# Fitting a nanobody to a helical face of VapC

A surface that mixes oily side chains with charged ones poses a chemical problem: a binder must cover the nonpolar parts without stripping water from charges it cannot pair. The site considered here was such a surface, a mostly helical face of ribonuclease VapC from an Actinomycetes bacterium. Every structure below was predicted, and every effect was computed from those predictions rather than measured.

Target sequence: MLVLDTSVLVYASGADHPLREPAVRLLHDVVAARISATTTPEVLQEYAHVRARRRDRAGAFAQAERFAELLGPLTIVNTRDVLEGLRIWSQTSSLGAFDSVVAAVAISHGWEAVSSDRGFGSVAGLKWIDLAGY

Starting nanobody: QVQLVESGGGLVQAGGSLRLSCAASGFDLSDDLIYWYRQAPGKEREWVAAIWNLIDLIEYADSVKGRFTISRDNAKNTVYLQMNSLKPEDTAVYYCYVKSRGKYWGQGTQVTVSA

Backbone model:
Amino acid sequence: MLVLDTSVLVYASGADHPLREPAVRLLHDVVAARISATTTPEVLQEYAHVRARRRDRAGAFAQAERFAELLGPLTIVNTRDVLEGLRIWSQTSSLGAFDSVVAAVAISHGWEAVSSDRGFGSVAGLKWIDLAGY
Amino acid sequence: QVQLVESGGGLVQAGGSLRLSCAASGFDLSDDLIYWYRQAPGKEREWVAAIWNLIDLIEYADSVKGRFTISRDNAKNTVYLQMNSLKPEDTAVYYCYVKSRGKYWGQGTQVTVSA
């Protein structure tokens, strides 16, 4: 099972960028059922926020809704996940607090996290897939 | 009311072509992930093709790659499946499916390919 961070959704649905191709290829594999992927409600919340800066809020919601339907059921983030993510964040300088919670979710389920942020590679016990290499 | 209506099925000889249509009413397909599925007698439904404009995705099952083409006409709110080089193994009821908005299926259209 893969857990996708916000960068995967943003690059796949965004403007031309070198990471768009691997992001779209990953989503091709999800659509074709060659791989299983999920995300968290908080990733969709962040995705909608990012997209609303470039579109209206209704458009951002519609796009987030489509990803929720593809990647569902979403993985619920509980208090333990948040606190473990913040513990990881407190011990590294290369990964933000939000991404550290995504890492904690991946670790707690034994899943792989997919992200373009190389800071994921510094998290002990995490199986990280670099989006750039997908 | 959200509805999906397939049309364009029929009887065709092997090597022939058909074009299926999936017309939507009650919502705009432009951003939705739309699938074509098919079900042969006594078999489970199997995925055939998918189109998703949000990320410019078009994907095919291996059994139909190079023979089938999925496309869309936003003005008509319709998705198409062009089926070329048809084989008897393509005989099935073909369904249009939208996973979003409560998982809507069309009623299906029969495709029969004779030897």

Residues are numbered sequentially along each chain, not by an antibody scheme. All edits were in the nanobody, and each design was made from, and compared with, the best one so far, called the incumbent.

## CDR2 between target Arg20 and Phe67

The first design carried L54Q/D56E/I58L. In the starting nanobody's CDR2, Leu54 lay against target Ser13, Gln63, Arg66 and Phe67, Asp56 formed a salt bridge with target Arg20, and Ile58 grazed target His28. Under these edits, binding was predicted to be worse. The variant could not be placed reliably on the target, so its contacts were unknown. A polar glutamine may have suited the ring of Phe67 poorly, although no edit was tested separately here.

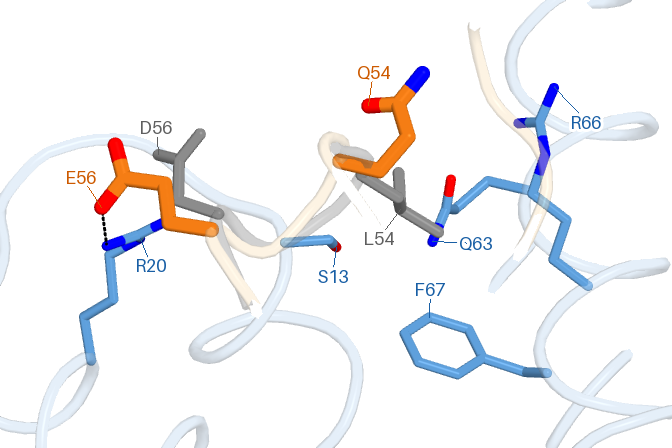
L54Q and D56E near target Ser13, Arg20, Gln63, Arg66 and Phe67, with old side chains in gray, new ones in orange and target residues in blue. Dashes in these pictures mark polar contacts in a single prediction; a bond that most other predictions lack is treated as absent in the text.

L54I/D56G/S100G changed the same leucine and aspartate, along with Ser100 of CDR3, which rested on target Glu69. The modelled interface was less stable than the incumbent's, and again no dependable binding geometry emerged. Glycines remove side-chain contacts and loosen loops, while isoleucine branches closer to the backbone than leucine; any of these changes could have contributed.

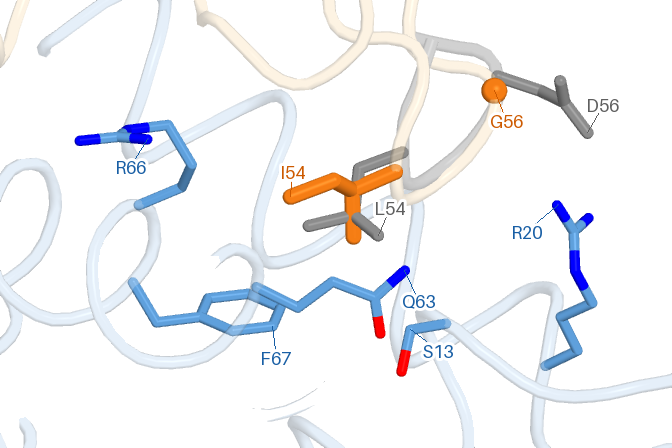
L54I and D56G beside target Ser13, Arg20, Gln63, Arg66 and Phe67.

D32A/L54F removed a salt bridge between Asp32 of CDR1 and target Arg66, and enlarged the leucine lying on Arg66 and Phe67. This variant was predicted to be a better binder and became the incumbent. Phe54 kept the leucine's partners, while Ala32 only brushed Arg66. Elsewhere, the nanobody's Ser100 gained a hydrogen bond to Glu69, its Arg101 no longer sat near the like charge of Arg66, and its Ile55 left target Ala12. An aromatic ring can pack against both phenylalanine and the flat end of arginine, which may have helped, but the credit belonged to the pair of edits.

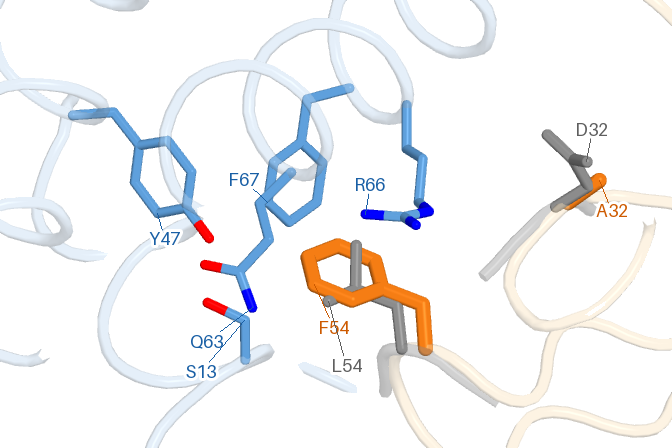
L54F and D32A with target Ser13, Tyr47, Gln63, Arg66 and Phe67.

F54L/L57Y/G102R restored leucine at that spot, replaced Leu57, which lay on target His28 and Val31, and changed Gly102, which had no lasting target contact. Predicted binding was far worse. Leu54 fell short of Arg66, Tyr57 stayed on His28 and Val31, and Arg102 found no steady partner. Among other rearrangements, the nanobody's Trp47 left target Ala32 and its Glu59 lost a hydrogen bond to His28, suggesting that the bulky tyrosine disturbed its neighbors.

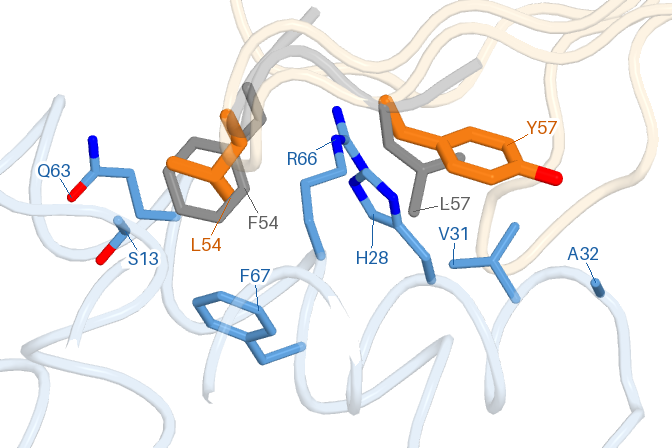
F54L and L57Y among target Ser13, His28, Val31, Ala32, Gln63, Arg66 and Phe67.

F54L/D56I/I58D again took the ring away from Arg66 and Phe67, and also replaced Asp56, the partner of Arg20, and Ile58, at the edge of His28. The computed interface was far less stable. Leu54 once more missed Arg66, Ile56 made only glancing contact with Arg20 and His28, and Asp58 remained peripheral. Giving up both the aromatic packing and the salt bridge, with little in return, was a plausible cause.

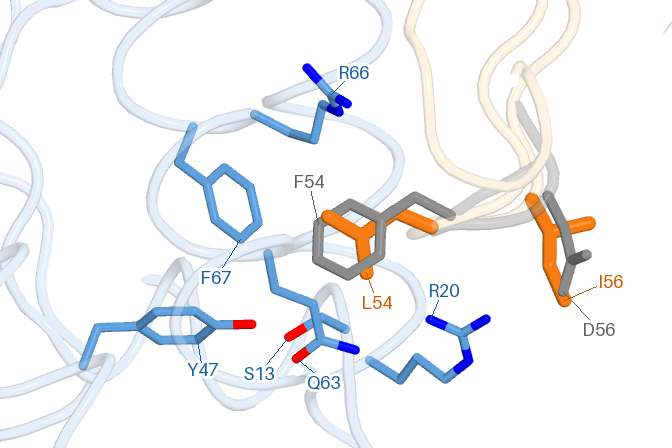
F54L and D56I near target Ser13, Arg20, Tyr47, Gln63, Arg66 and Phe67.

## CDR2 beside target His28

I58L alone exchanged one isomer for another at a position that scarcely reached His28. The variant was predicted to be a worse binder than the incumbent. Leu58 touched the target just as lightly, so the contacts did not explain the result.

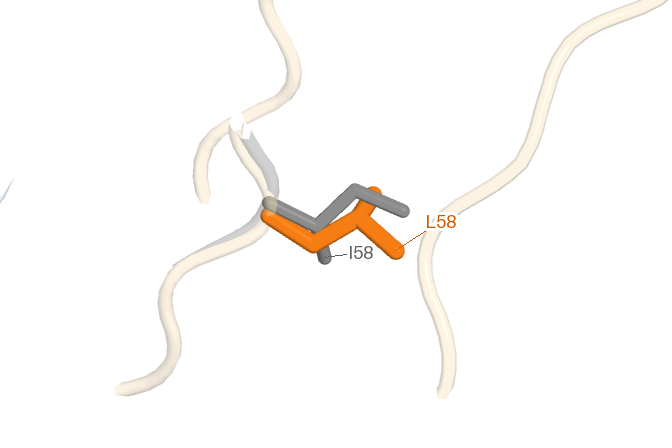
I58L, with no target residue close enough to be drawn.

L57E put a carboxylate in place of the leucine covering target Leu27, His28 and Val31. Under this edit, binding was expected to be far worse, and the prediction gave no trustworthy arrangement of the two proteins. The likely reason was the cost of pulling a charged group out of water onto a largely nonpolar patch.

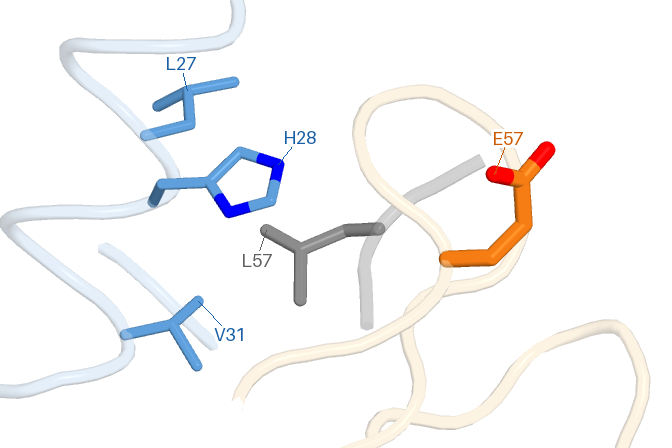
L57E, with the variant laid onto the earlier design's pose, beside target Leu27, His28 and Val31.

## The loops around target Ser13, Arg66 and Glu69

D31E/I55L/D56N altered Asp31, which had a backbone hydrogen bond with target Arg66; Ile55, which lay on target Ser13 and Leu27; and Asp56, still paired with Arg20. The interface was predicted to be more stable, and this design became the incumbent. Leu55 now touched Ser13 and Phe67, while Glu31 only skimmed Arg66 and Asn56 had no steady partner. The nanobody's Phe54 left Ser13, but its Glu59 reached Val31, its Ser100 packed against Glu69, and its Lys99 gained a hydrogen bond to the backbone of target Gly72. Better seating may have outweighed the lost polar contacts. No edit could be singled out, but the Arg20 salt bridge was dispensable in this combination.

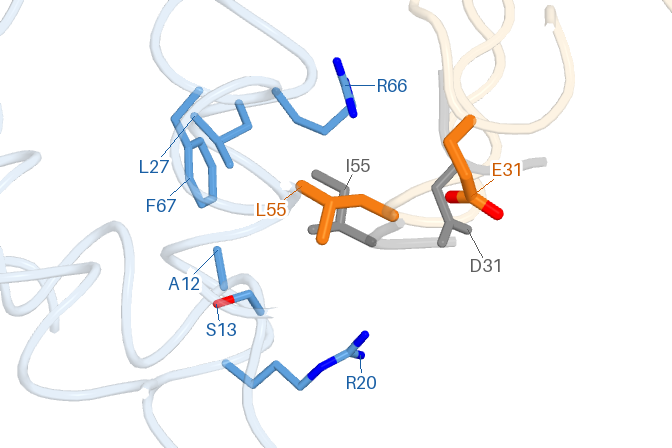
I55L and D31E with target Ala12, Ser13, Arg20, Leu27, Arg66 and Phe67.

E31R/S100T reversed the charge at the fringe of Arg66 and added a methyl group to the serine that packed against, and hydrogen-bonded to, Glu69. The variant was modelled as a worse binder than the incumbent. Arg31 grazed target Ala62 and Arg66, and Thr100 hardly met Glu69. The lost hydrogen bond or repulsion between the arginines could have been responsible.

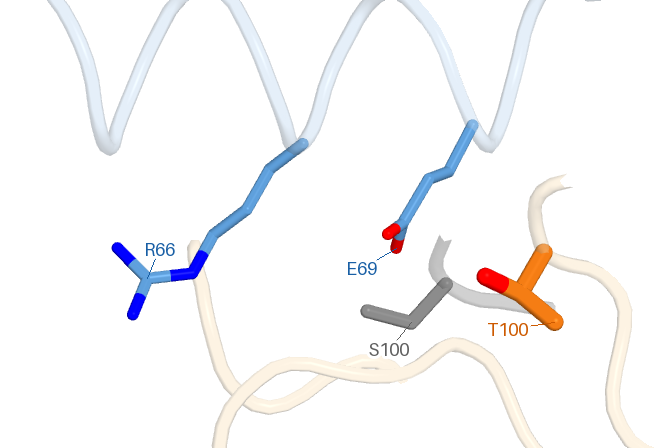
S100T beside target Arg66 and Glu69.

## The target surface from Val24 to Arg34

L57I moved the branch point of the side chain resting on target Leu27, His28 and Val31. Under this edit, predicted binding was better, and the design became the incumbent. Ile57 kept those partners and added target Val24. With size and polarity unchanged, the gain probably came from a shape that covered the patch more fully.

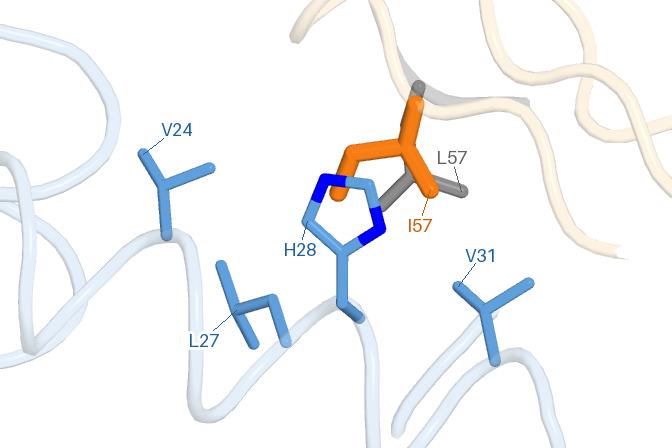
L57I against target Val24, Leu27, His28 and Val31.

E59D shortened a glutamate that hydrogen-bonded to target His28, formed a salt bridge with Arg34, and lay across His28, Val31 and Ala32. The resulting interface was computed to be less stable. Asp59 kept both polar interactions but lost Val31, while the nanobody's Ile57 left Leu27 and its Leu55 moved from Phe67 to Leu27. Glutamate's extra methylene apparently supplied packing that the charge alone could not replace.

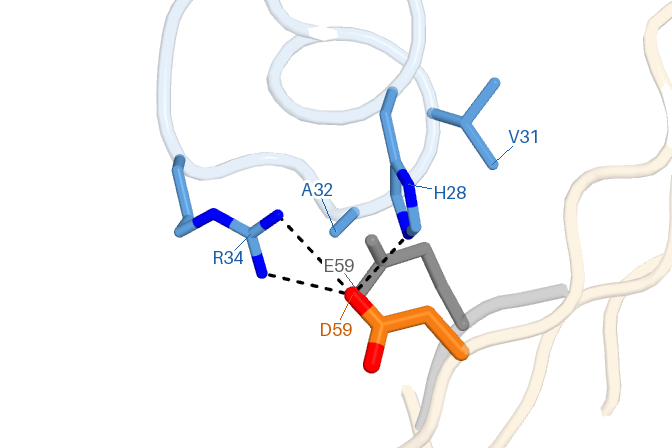
E59D with target His28, Val31, Ala32 and Arg34.

L33I/Y35V/I57N changed a cluster around target Val31. Leu33 and Tyr35 both leaned on it, Tyr35 also hydrogen-bonded to its backbone, and Ile57 spanned the patch from there to Val24. The variant was predicted to be a far worse binder and had no reliable placement. Valine lacks tyrosine's reach and hydroxyl, and asparagine is polar, so the cluster may have been weakened from several sides.

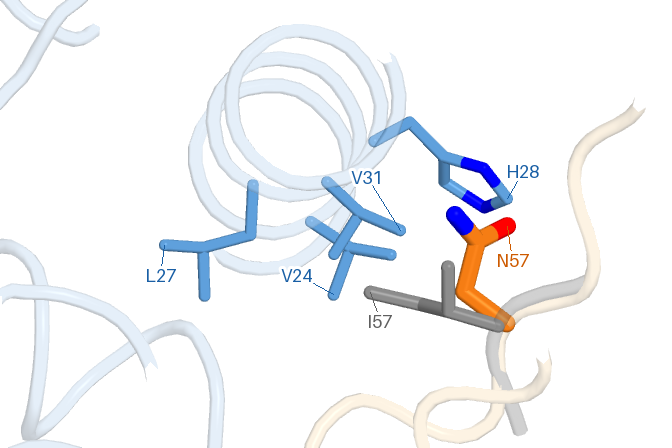
I57N, with the variant laid onto the earlier design's pose, near target Val24, Leu27, His28 and Val31.

I57V trimmed a single carbon from the side chain covering Val24, Leu27, His28 and Val31. Under this edit, modelled binding was far worse. Val57 reached only His28 and Val31. The nanobody's Trp52 also left Phe67, its Glu59 left Val31, and its Lys99 lost the bond to Gly72; a new salt bridge from Glu31 to Arg66 did not compensate. Branching near the backbone was apparently insufficient without isoleucine's length.

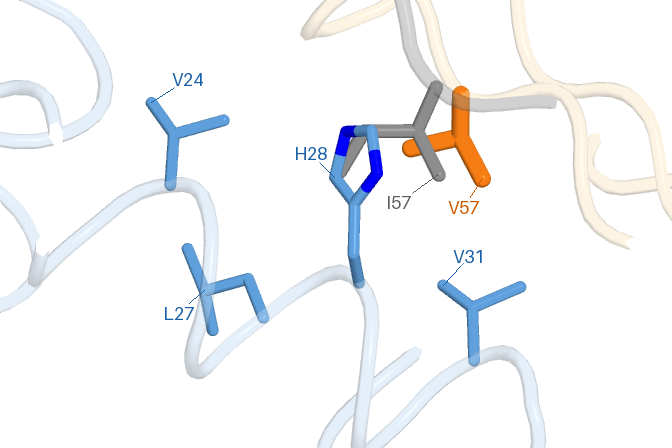
I57V against target Val24, Leu27, His28 and Val31.

W52Y/L55A/I57L returned leucine to that patch and shrank Trp52, which lay on target Arg66, Phe67 and Leu70, and Leu55, which by then touched Ala12, Ser13 and Phe67. The interface was predicted to be far less stable, with no convincing bound structure. Part of the loss probably came from undoing L57I, and the smaller side chains may also have left gaps around Phe67.

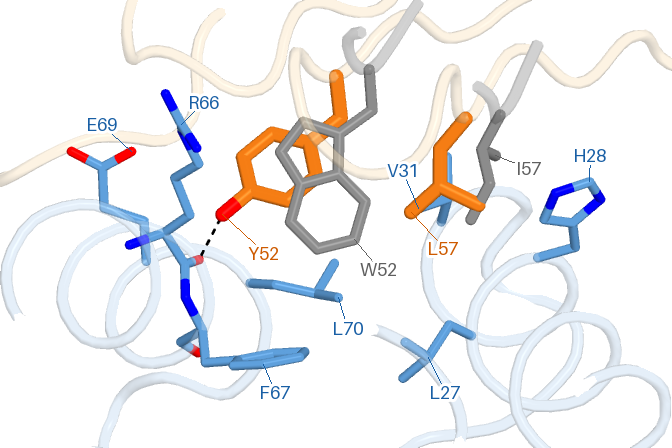
I57L and W52Y with target Leu27, His28, Val31, Arg66, Phe67, Glu69 and Leu70.

## CDR3 and CDR2 across the site

K99M removed the CDR3 amine that hydrogen-bonded to the backbone of target Gly72. The variant was expected to be a far worse binder than the incumbent. Met99 settled against Glu69, and the nanobody shifted on the target: its Leu33 met Arg66, but its Tyr35 lost the bond to Val31 and its Trp52 left Arg66 and Phe67. The lysine may have held the orientation on which those contacts depended.

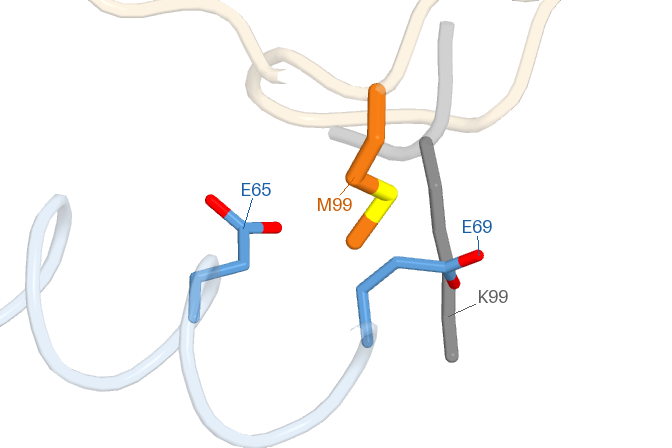
K99M, with the old binder laid onto the new pose, near target Glu65 and Glu69.

I57Y set an aromatic ring in place of the isoleucine on Val24, Leu27, His28 and Val31. Predicted binding under this edit was far worse. Despite its size, Tyr57 touched only His28 and Val31. The nanobody's Trp47 left Ala32, as in the earlier tyrosine design, and its Trp52 left Phe67. New contacts, including a salt bridge from Glu31 to Arg66, did not make up the loss. The ring was probably too large and flat for this spot.

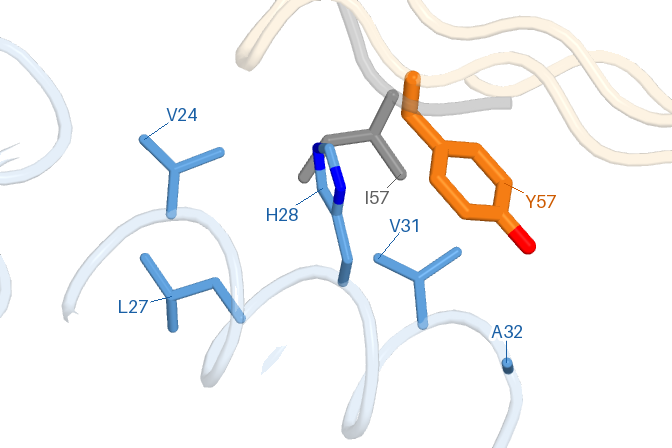
I57Y with target Val24, Leu27, His28, Val31 and Ala32.

## What this surface asked of a binder

The best design overall carried D31E/D32A/L54F/I55L/D56N/L57I. It was predicted to bind far better than the starting nanobody, with a confidently modelled interface.

Final nanobody: QVQLVESGGGLVQAGGSLRLSCAASGFDLSEALIYWYRQAPGKEREWVAAIWNFLNIIEYADSVKGRFTISRDNAKNTVYLQMNSLKPEDTAVYYCYVKSRGKYWGQGTQVTVSA

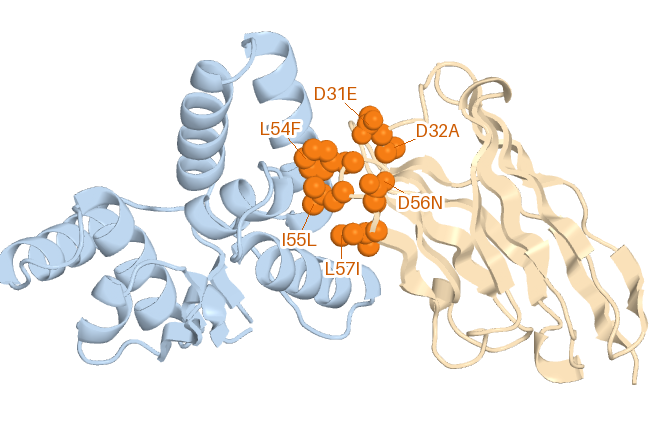
The whole final complex, with the target in pale blue, the nanobody in pale orange and the side chains that differ from the start as orange spheres.

The predictions favored close nonpolar packing on two neighboring patches. Around target Arg66 and Phe67, that meant the nanobody's aromatic Trp52 and Phe54, with Leu55 reaching toward Ala12 and Ser13, although these positions were only changed in combinations. On target Val24, Leu27, His28 and Val31, the evidence was more direct: position 57 did best with isoleucine, less well with leucine, and far worse with a smaller, aromatic or charged side chain. The nanobody's Leu33, Tyr35 and Trp47 completed the cover over Val31 and Ala32.

Among polar contacts, the predictions favored a full-length glutamate at position 59 for target His28 and Arg34, lysine at 99 for the Gly72 backbone and, less certainly, serine at 100 for Glu69. They also preferred isoleucine to leucine at 58, for no visible reason. Salt bridges to target Arg20 and Arg66 were not required, so the changes to avoid were those that disturbed the packing or removed the polar groups that seemed to align it, even when a new charge pair came in exchange.